# An antibody Fv against a Clostridium four-helix bundle

Target, a Clostridium four-helix bundle protein: MNTYENISYKNFRKKYAYQRAMEVIKAMVDLIGTIDSFEKSKFFNKSIKIAVELAQGEGNILTVNGKDYHYRRALMYTIQLKKAIEDKLDIGELKESDVTRIILENLQEVIILTRSYRKALREKNIIEEIGEK

Starting binder: VH: DVQLQESGPSLVKPSQTLSLTCSVTGDSISNFFWSWIRKFPGNRLEYMGYVFDKGGTFYNPSLKSRISITRDTSKNQYYLDLNSVTTEDTATYYCANLFLTYWGQGTLVTVSA VL: DIVLTQSPATLSVTPGNSVSLSCRASQSIGYALHWYQQKSHESPRLLIKYASRRMSGIPSRFRGRGRGTRFRLSINSVETEDFGMYFCQQLLEDLPTFGGGTKLEIK

In silico complex, binder last:
């Protein structure tokens, strides 16, 4: 692992989206005892994918497009997991609880932070292109 | 303990630029997203935009042609510039973090001839 | 844009009585709604996040509920320090929007 990847990875880990994704993973451990084995695996795996994509986005320090690719995937997984949990709550297969509320809150904050960061990345890219001219 | 404090003029003439400063203590402004919000005399709140690390921004589309949010990390301050103001821009202006959990005290800016 | 409609605009209450404030969203926002209190000459204060989660230090007489398009903030046994403005805010879209507010005033 090189110095650039270490610095970028540590900086984003101190940023807020990854922290919220880790809170989702922690709360998911508490949730998995309340759903069937198949859904348990899907929910937990998706929560891991969110954190992995956020971390990989930080590791790609050389290109804005490379960072945006991973943040787009993190956003996709976050939206899918949130929808899946909300659907289960709607049909009564999952009961509302403090655990489900904590998960949904953190997923929404990952969405907000990741969208905001992607907007900032795209604006930075435009500014750099203008400055080069 | 994060604290935000707005400063700037309380009176601005129409067609001028409204310029405000937010001074932040207890955290570095380079670590997160920092916002401006305003409240009009009729109690309507409007999110104006934010500035992020390395100067990235987001602006409310209704203000995009007139608004600029910038920062100075050496002073730990960020700024609002709103161009070509009218009396409709009279409001109390607040600085806040992205999630709106920390707010400044607010500063009333009146736009009148 | 997601429009939030708060009602009533003004609510007069005698301290000790209970009230309920309404916020309606123009489309479903799930639980993505915050409630703020703003007293005279103060900045807004976040009371309830995500429809029902009280912030630390907020008295238990404040309770939020709702999901989708209809949300309520209840204040049981209103105290004199509770008078002021109450705003709802949506967090679903990138641009936060606020309701028009409910003024809670002494009867």
């Amino acid at each position: 692992m090189n110095t650039y990847e270490n610095i970028s990875y540590k900086n984003f880990r101190k940023k807020y989206a990854y922290q919220r994704a880790m809170e989702v993973i922690k709360a998911m451990v508490d949730l998995i005892g309340t759903i069937d084995s198949f859904e348990k695996s899907k929910f937990f795996n998706k929560s891991i994918k969110i954190a992995v994509e956020l971390a990989q986005g930080e590791g790609n320090i050389l290109t804005v497009n490379g960072k945006d690719y991973h943040y787009r995937r993190a956003l996709m997984y976050t939206i899918q997991l949130k929808k899946a949990i909300e659907d289960k709550l709607d049909i009564g297969e999952l009961k509302e609880s403090d655990v489900t509320r904590i998960i949904l809150e953190n997923l929404q904050e990952v969405i907000i932070l990741t969208r905001s960061y992607r907007k900032a990345l795209r604006e930075k890219n435009i500014i750099e292109e203008i400055g080069e001219k | 303990d994060v604290q935000l404090q707005e400063s700037g003029p309380s009176l601005v003439k129409p067609s001028q630029t409204l310029s405000l400063t937010c001074s932040v203590t207890g955290d570095s402004i380079s670590n997160f997203f920092w916002s401006w919000i305003r409240k009009f005399p009729g109690n309507r709140l409007e999110y104006m935009g934010y500035v992020f690390d390395k100067g990235g921004t987001f602006y409310n589309p209704s203000l995009k042609s007139r608004i600029s949010i910038t920062r100075d990390t050496s002073k730990n301050q960020y700024y609002l510039d709103l161009n070509s103001v009218t009396t409709e821009d009279t409001a109390t202006y607040y600085c806040a973090n992205l999630f709106l959990t920390y707010w400044g005290q607010g500063t009333l800016v009146t736009v009148s001839a | 844009d997601i429009v939030l409609t708060q009602s009533p605009a003004t609510l007069s209450v005698t301290p000790g009585n209970s009230v309920s404030l309404s916020c309606r969203a123009s489309q479903s926002i799930g639980y993505a709604l915050h409630w703020y209190q703003q007293k005279s000459h103060e900045s807004p204060r976040l009371l309830i996040k995500y429809a029902s989660r009280r912030m630390s230090g907020i008295p238990s007489r404040f309770r939020g509920r709702g999901r989708g398009t209809r949300f309520r903030l209840s204040i049981n046994s209103v105290e004199t320090e509770d008078f002021g403005m109450y705003f709802c805010q949506q967090l679903l879209e990138d641009l936060p929007t606020f309701g028009g507010g409910t003024k809670l005033e002494i009867k």

The site is mostly helical, spanning target residues between Lys14 and Arg20 and from around Lys82 to Ala120. Binder residues are marked VH or VL and numbered sequentially along each chain; unmarked residues are the target's. All structures and binding effects here are computed, not measured.

## CDR-L2, CDR-L3 and CDR-H1

Q: VL Tyr50 lies against Glu105, Gln108 and Glu109; VL Leu91 meets Gln108 and Ile112. How would the starting design fare with VL tyrosine 50 to threonine and VL leucine 91 to asparagine?

A: Likely better, so this becomes the working design. VL Thr50 hydrogen-bonds to Arg101 and Glu105, while VL Asn91 keeps leucine's contacts. The pose shifts, pairing VL Lys49 with Glu109 but separating VL Asp94 from Lys119. A smaller polar residue may suit this charged patch, though neither mutation is isolated.

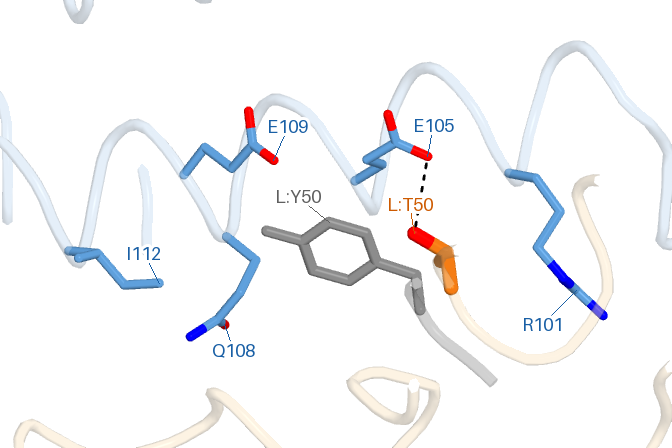
VL tyrosine 50 to threonine near Arg101, Glu105 and Glu109, with the old side chain gray, the new orange and target residues blue. These views use one predicted model apiece and draw its polar contacts as dashes; the text counts only contacts that most of the models share.

Q: VH Phe32 rests on Tyr16. Does VH phenylalanine 32 to glycine at least match the working design?

A: It is predicted to surpass it, and is kept. Glycine only grazes Tyr16, but VH Phe33 now reaches it and VH Asn31 meets Lys14. Removing the ring may let its neighbours settle closer.

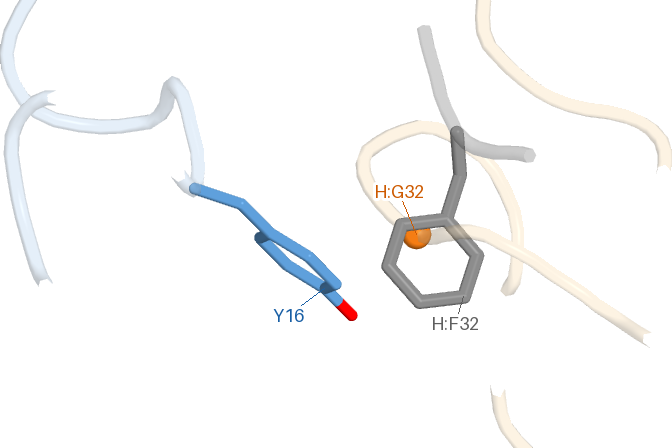
VH phenylalanine 32 to glycine beside Tyr16.

## CDR-H2 and the light chain's CDR-L1 and CDR-L2

Q: VH Asp53 forms a salt bridge with Lys15; VL Tyr31 lies across Glu86, Leu89, Arg101 and Leu104. Do VH aspartate 53 to histidine and VL tyrosine 31 to phenylalanine gain or lose affinity?

A: Predicted affinity drops sharply. Histidine finds no lasting partner, phenylalanine trades Arg101 for Glu96, and the pose moves. Either the lost charge or the altered ring contacts could be responsible.

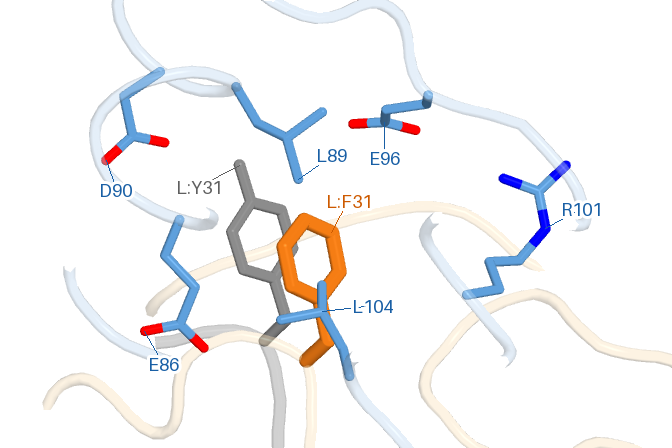
VL tyrosine 31 to phenylalanine among Glu86, Leu89, Arg101 and Leu104.

Q: VH Phe52 covers Ser116 and Ala120; VL Arg53 touches Asp98, Arg101 and Ile102 and pairs with Glu105. Do VH phenylalanine 52 to isoleucine and VL arginine 53 to glutamine reinforce the interaction?

A: No, they likely undermine it badly, and no reliable pose emerges. A flat ring and a complementary charge vanish together, so either may matter.

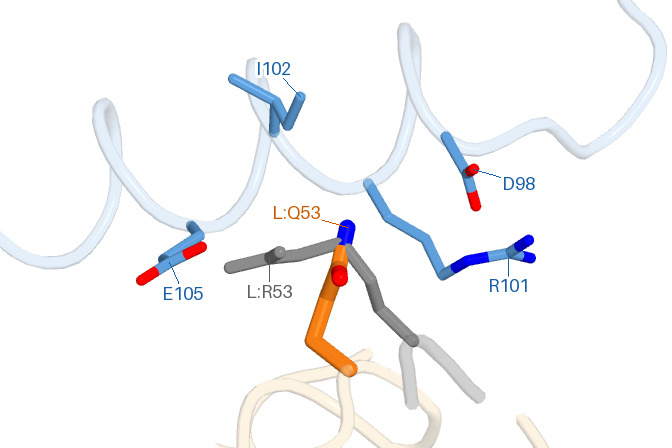
VL arginine 53 to glutamine near Asp98, Arg101, Ile102 and Glu105.

Q: With VL Tyr31 still spanning Glu86, Leu89, Arg101 and Leu104, how would VL tyrosine 31 to glutamine fare alone?

A: Likely far worse, with the binder's placement uncertain. A flexible amide probably cannot cover the two leucines as a broad ring does.

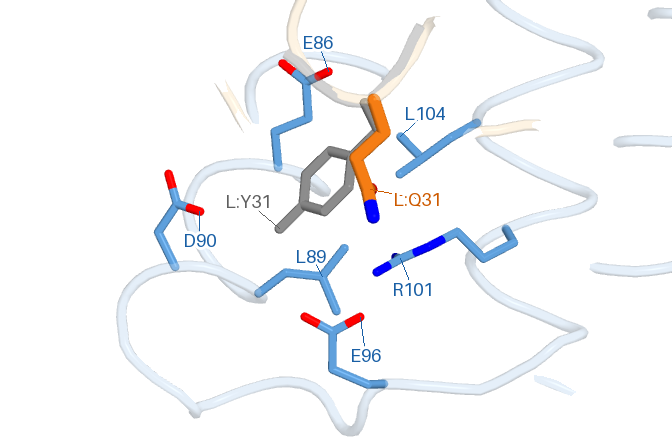
VL tyrosine 31 to glutamine, overlaid on the earlier pose near Leu89, Arg101 and Leu104.

Q: VH Gly55 has no consistent target contact. Does VH glycine 55 to tyrosine hold its own against the working design?

A: It roughly matches it in the prediction, and glycine stays. The ring reaches Ala120, Glu123, Lys124 and Ile127, but VH Asp53 loses its bridge to Lys15, perhaps cancelling any gain.

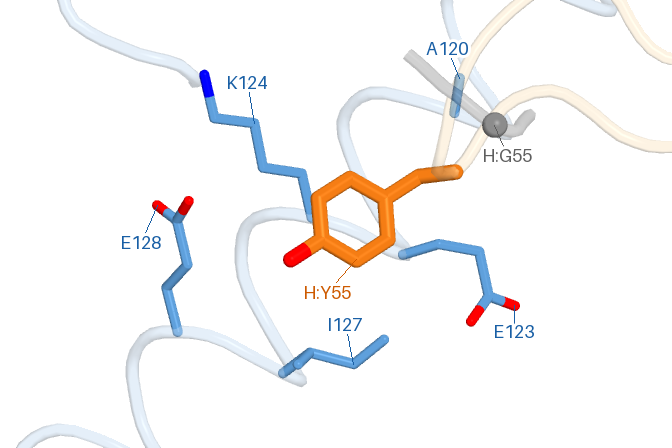
VH glycine 55 to tyrosine near Ala120, Glu123, Lys124 and Ile127, with the old binder overlaid on the new pose.

## Along the helix from Gln108 to Lys119

Q: VL Ala32 brushes Gln108; VL Asp94 pairs with Arg115. Do VL alanine 32 to leucine and VL aspartate 94 to tryptophan gain or lose affinity?

A: They lose predicted affinity. Leucine presses against Gln108, tryptophan finds no stable contact, and VL Tyr31 leaves Glu86. Crowding or the lost polar partner for Arg115 could explain it.

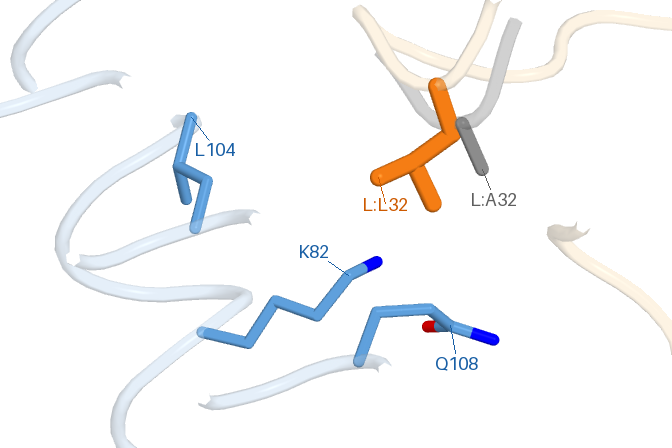
VL alanine 32 to leucine near Lys82, Leu104 and Gln108.

Q: VH Phe58 makes no lasting contact, and VL Asp94 still pairs with Arg115. Do VH phenylalanine 58 to aspartate and VL aspartate 94 to asparagine reinforce the interaction?

A: Likely yes, and both join the working design. VH Asp58 touches Lys119. VL Asn94 nestles against Ile112 and Arg115, hydrogen-bonding to Ser116 and the Ile112 backbone. An amide can donate hydrogen bonds where a carboxylate cannot, which may contribute.

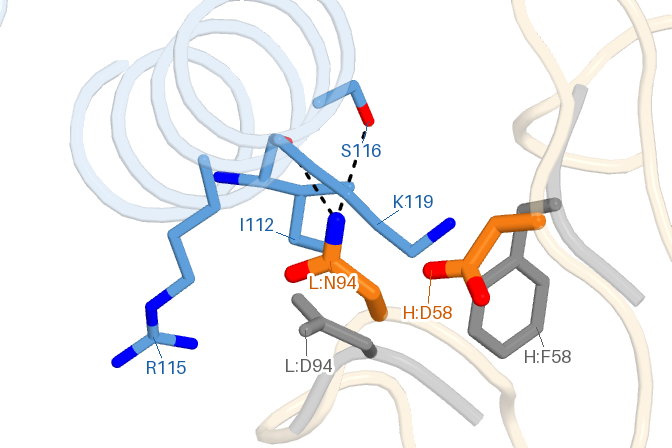
VL aspartate 94 to asparagine and VH phenylalanine 58 to aspartate beside Ile112, Arg115, Ser116 and Lys119.

Q: VH Phe33 spans Tyr16, Leu113, Ser116 and Tyr117; VH Tyr50 hydrogen-bonds to Ser116. How would VH phenylalanine 33 to leucine with VH tyrosine 50 to tryptophan fare?

A: Likely worse. Leucine retains only Tyr16, and tryptophan touches Ser116 without the hydrogen bond. Poorer coverage of this largely hydrophobic patch is one plausible cause.

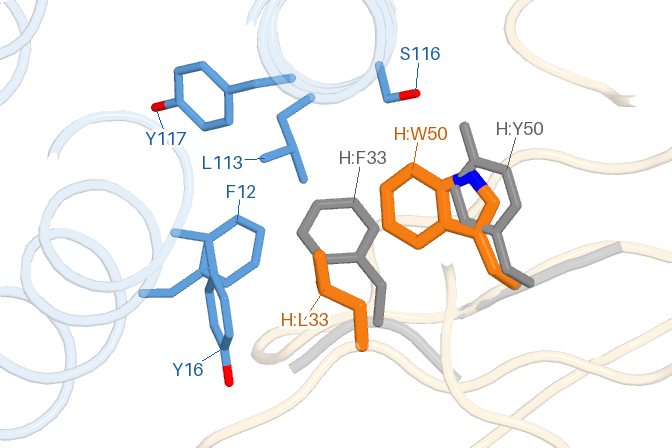
VH phenylalanine 33 to leucine and VH tyrosine 50 to tryptophan near Tyr16, Leu113, Ser116 and Tyr117.

## Around Arg101, Lys14 and Leu113

Q: VL Tyr31 sits on the Leu89 and Leu104 patch; VL Ser52 hydrogen-bonds to Arg101. Do VL tyrosine 31 to tryptophan and VL serine 52 to alanine keep pace with the working design?

A: Yes, they are predicted to match it, and are not adopted. Tryptophan still covers the leucines. VL Ala52 and VL Thr50 both lack the earlier hydrogen bonds to Arg101, suggesting these are dispensable.

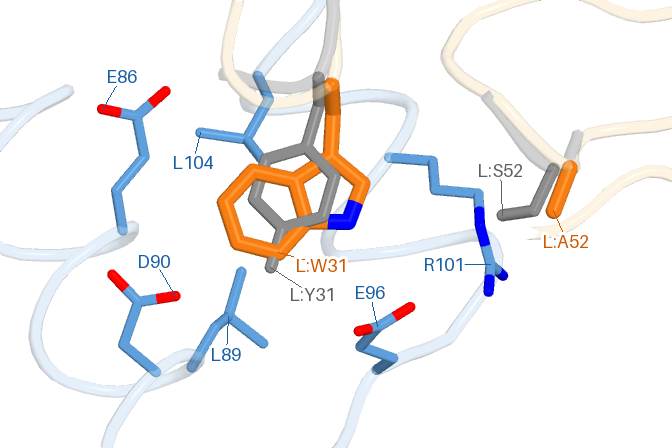
VL tyrosine 31 to tryptophan and VL serine 52 to alanine near Leu89, Arg101 and Leu104.

Q: VH Asp53 pairs with Lys15; VH Phe99 contacts Glu109, Ile112 and Leu113. Do VH aspartate 53 to glutamate and VH phenylalanine 99 to tyrosine gain or lose affinity?

A: A loss is predicted. Glutamate preserves the salt bridge, but tyrosine keeps only Glu109. Its hydroxyl may fit poorly beside Ile112 and Leu113, although the round cannot separate the mutations.

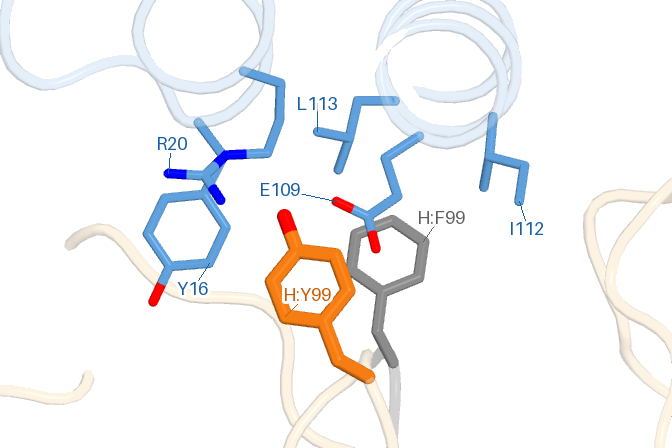
VH phenylalanine 99 to tyrosine near Glu109, Ile112 and Leu113.

Q: VH Asn31 touches Lys14; VH Leu98 skims Ile112 and Leu113. Do VH asparagine 31 to leucine and VH leucine 98 to isoleucine reinforce the interaction?

A: They likely leave it as is, and are set aside. Both keep the same modest contacts, suggesting tolerant positions.

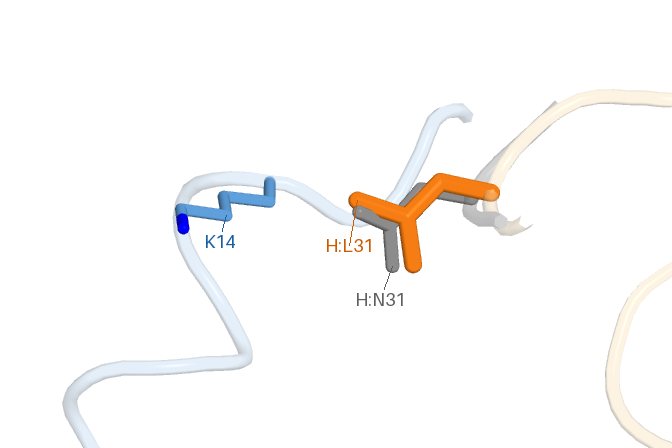
VH asparagine 31 to leucine beside Lys14.

Q: VH Asp58 leans on Lys119. How would VH aspartate 58 to leucine fare?

A: Likely on par, so aspartate remains. Leucine hardly reaches Lys119. The charge therefore seems unimportant, hinting that the earlier paired gain owes more to VL Asn94.

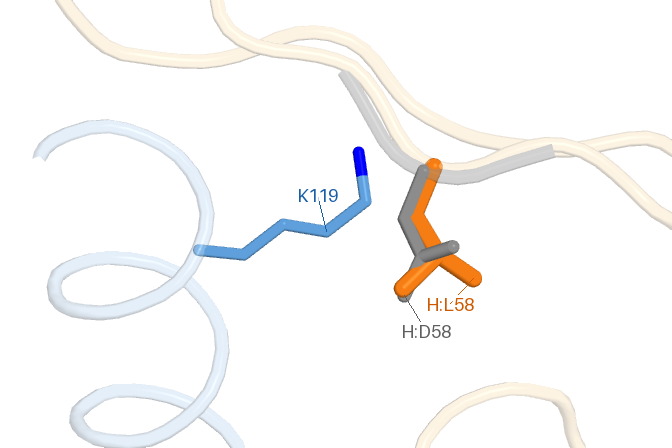
VH aspartate 58 to leucine beside Lys119.

Q: VH Phe33 covers Tyr16, Leu113, Ser116 and Tyr117; VL Thr50 hydrogen-bonds to Arg101 and Glu105. Do VH phenylalanine 33 to serine and VL threonine 50 to isoleucine at least equal the working design?

A: No, they are predicted to fall far short. Serine touches only Tyr16, isoleucine loses threonine's hydrogen bonds, and VH contacts with Lys15 and Lys119 disappear. Both rounds that shrink VH Phe33 suffer, implicating that ring without isolating it.

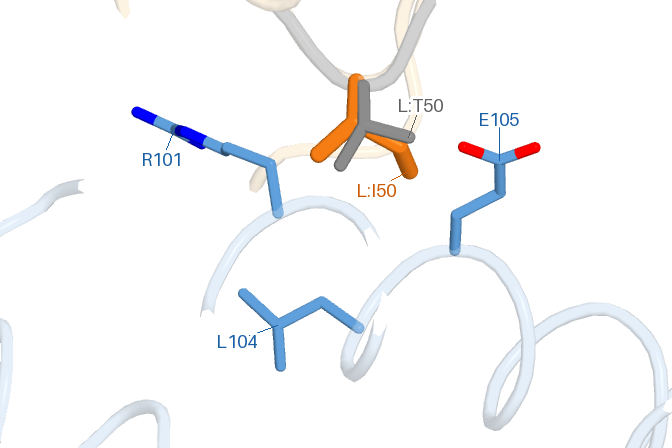
VL threonine 50 to isoleucine near Arg101, Leu104 and Glu105.

Q: VL Tyr31 contacts Glu86, Leu89, Arg101 and Leu104. Does VL tyrosine 31 to tryptophan alone gain or lose affinity?

A: Neither; predicted affinity is about unchanged, and tyrosine stays. Tryptophan keeps the same partners, so a large ring seems to matter more than the hydroxyl itself.

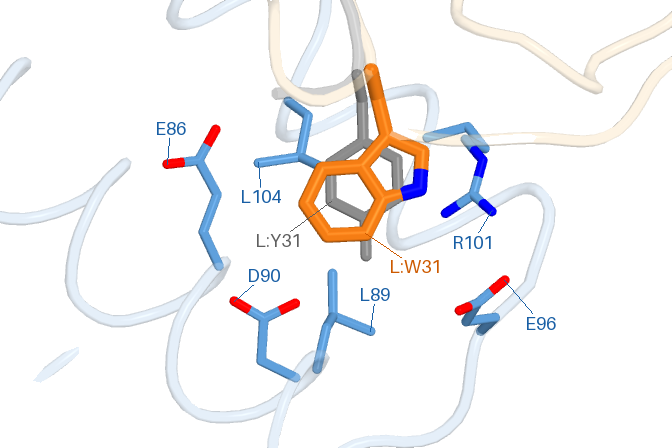
VL tyrosine 31 to tryptophan among Glu86, Leu89, Arg101 and Leu104.

## The whole interface

The best design carries VL Thr50, Asn91 and Asn94 with VH Gly32 and Asp58. It is predicted to bind far better than the start, with a confidently modelled interface.

Final binder: VH: DVQLQESGPSLVKPSQTLSLTCSVTGDSISNGFWSWIRKFPGNRLEYMGYVFDKGGTDYNPSLKSRISITRDTSKNQYYLDLNSVTTEDTATYYCANLFLTYWGQGTLVTVSA VL: DIVLTQSPATLSVTPGNSVSLSCRASQSIGYALHWYQQKSHESPRLLIKTASRRMSGIPSRFRGRGRGTRFRLSINSVETEDFGMYFCQQNLENLPTFGGGTKLEIK

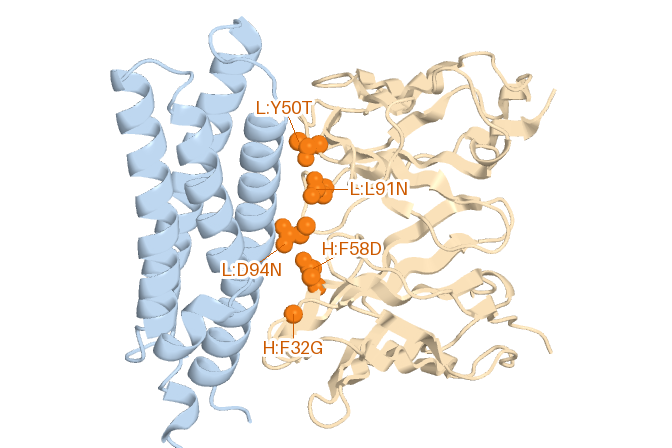
The final complex, with the target pale blue, the binder pale orange and changed side chains as orange spheres.

The predictions favor aromatic rings over the target's hydrophobic patches: tyrosine or tryptophan at VL 31 on Leu89 and Leu104, VH Phe33 on Tyr16, Leu113 and Tyr117, VH Phe99 on Ile112 and Leu113, and VH Phe52 on Ala120. They favor glycine at VH 32 and compact polar residues at VL 50 and 94, facing Glu105 and Ser116. Complementary charges also appear worth keeping: VL Lys49 and Arg53 by Glu105, VL Arg67 by Asp90, and VH Asp53 by Lys15. Much of this rests on paired mutations, and VL Lys49 and Arg67 go untested.

VH 31, 55, 58 and 98 and VL 52 look tolerant. The predictions argue against glutamine at VL 31 and, less certainly, against shrinking VH 33, adding a hydroxyl at VH 99, or placing bulky hydrophobic residues at VL 32, 50 and 94.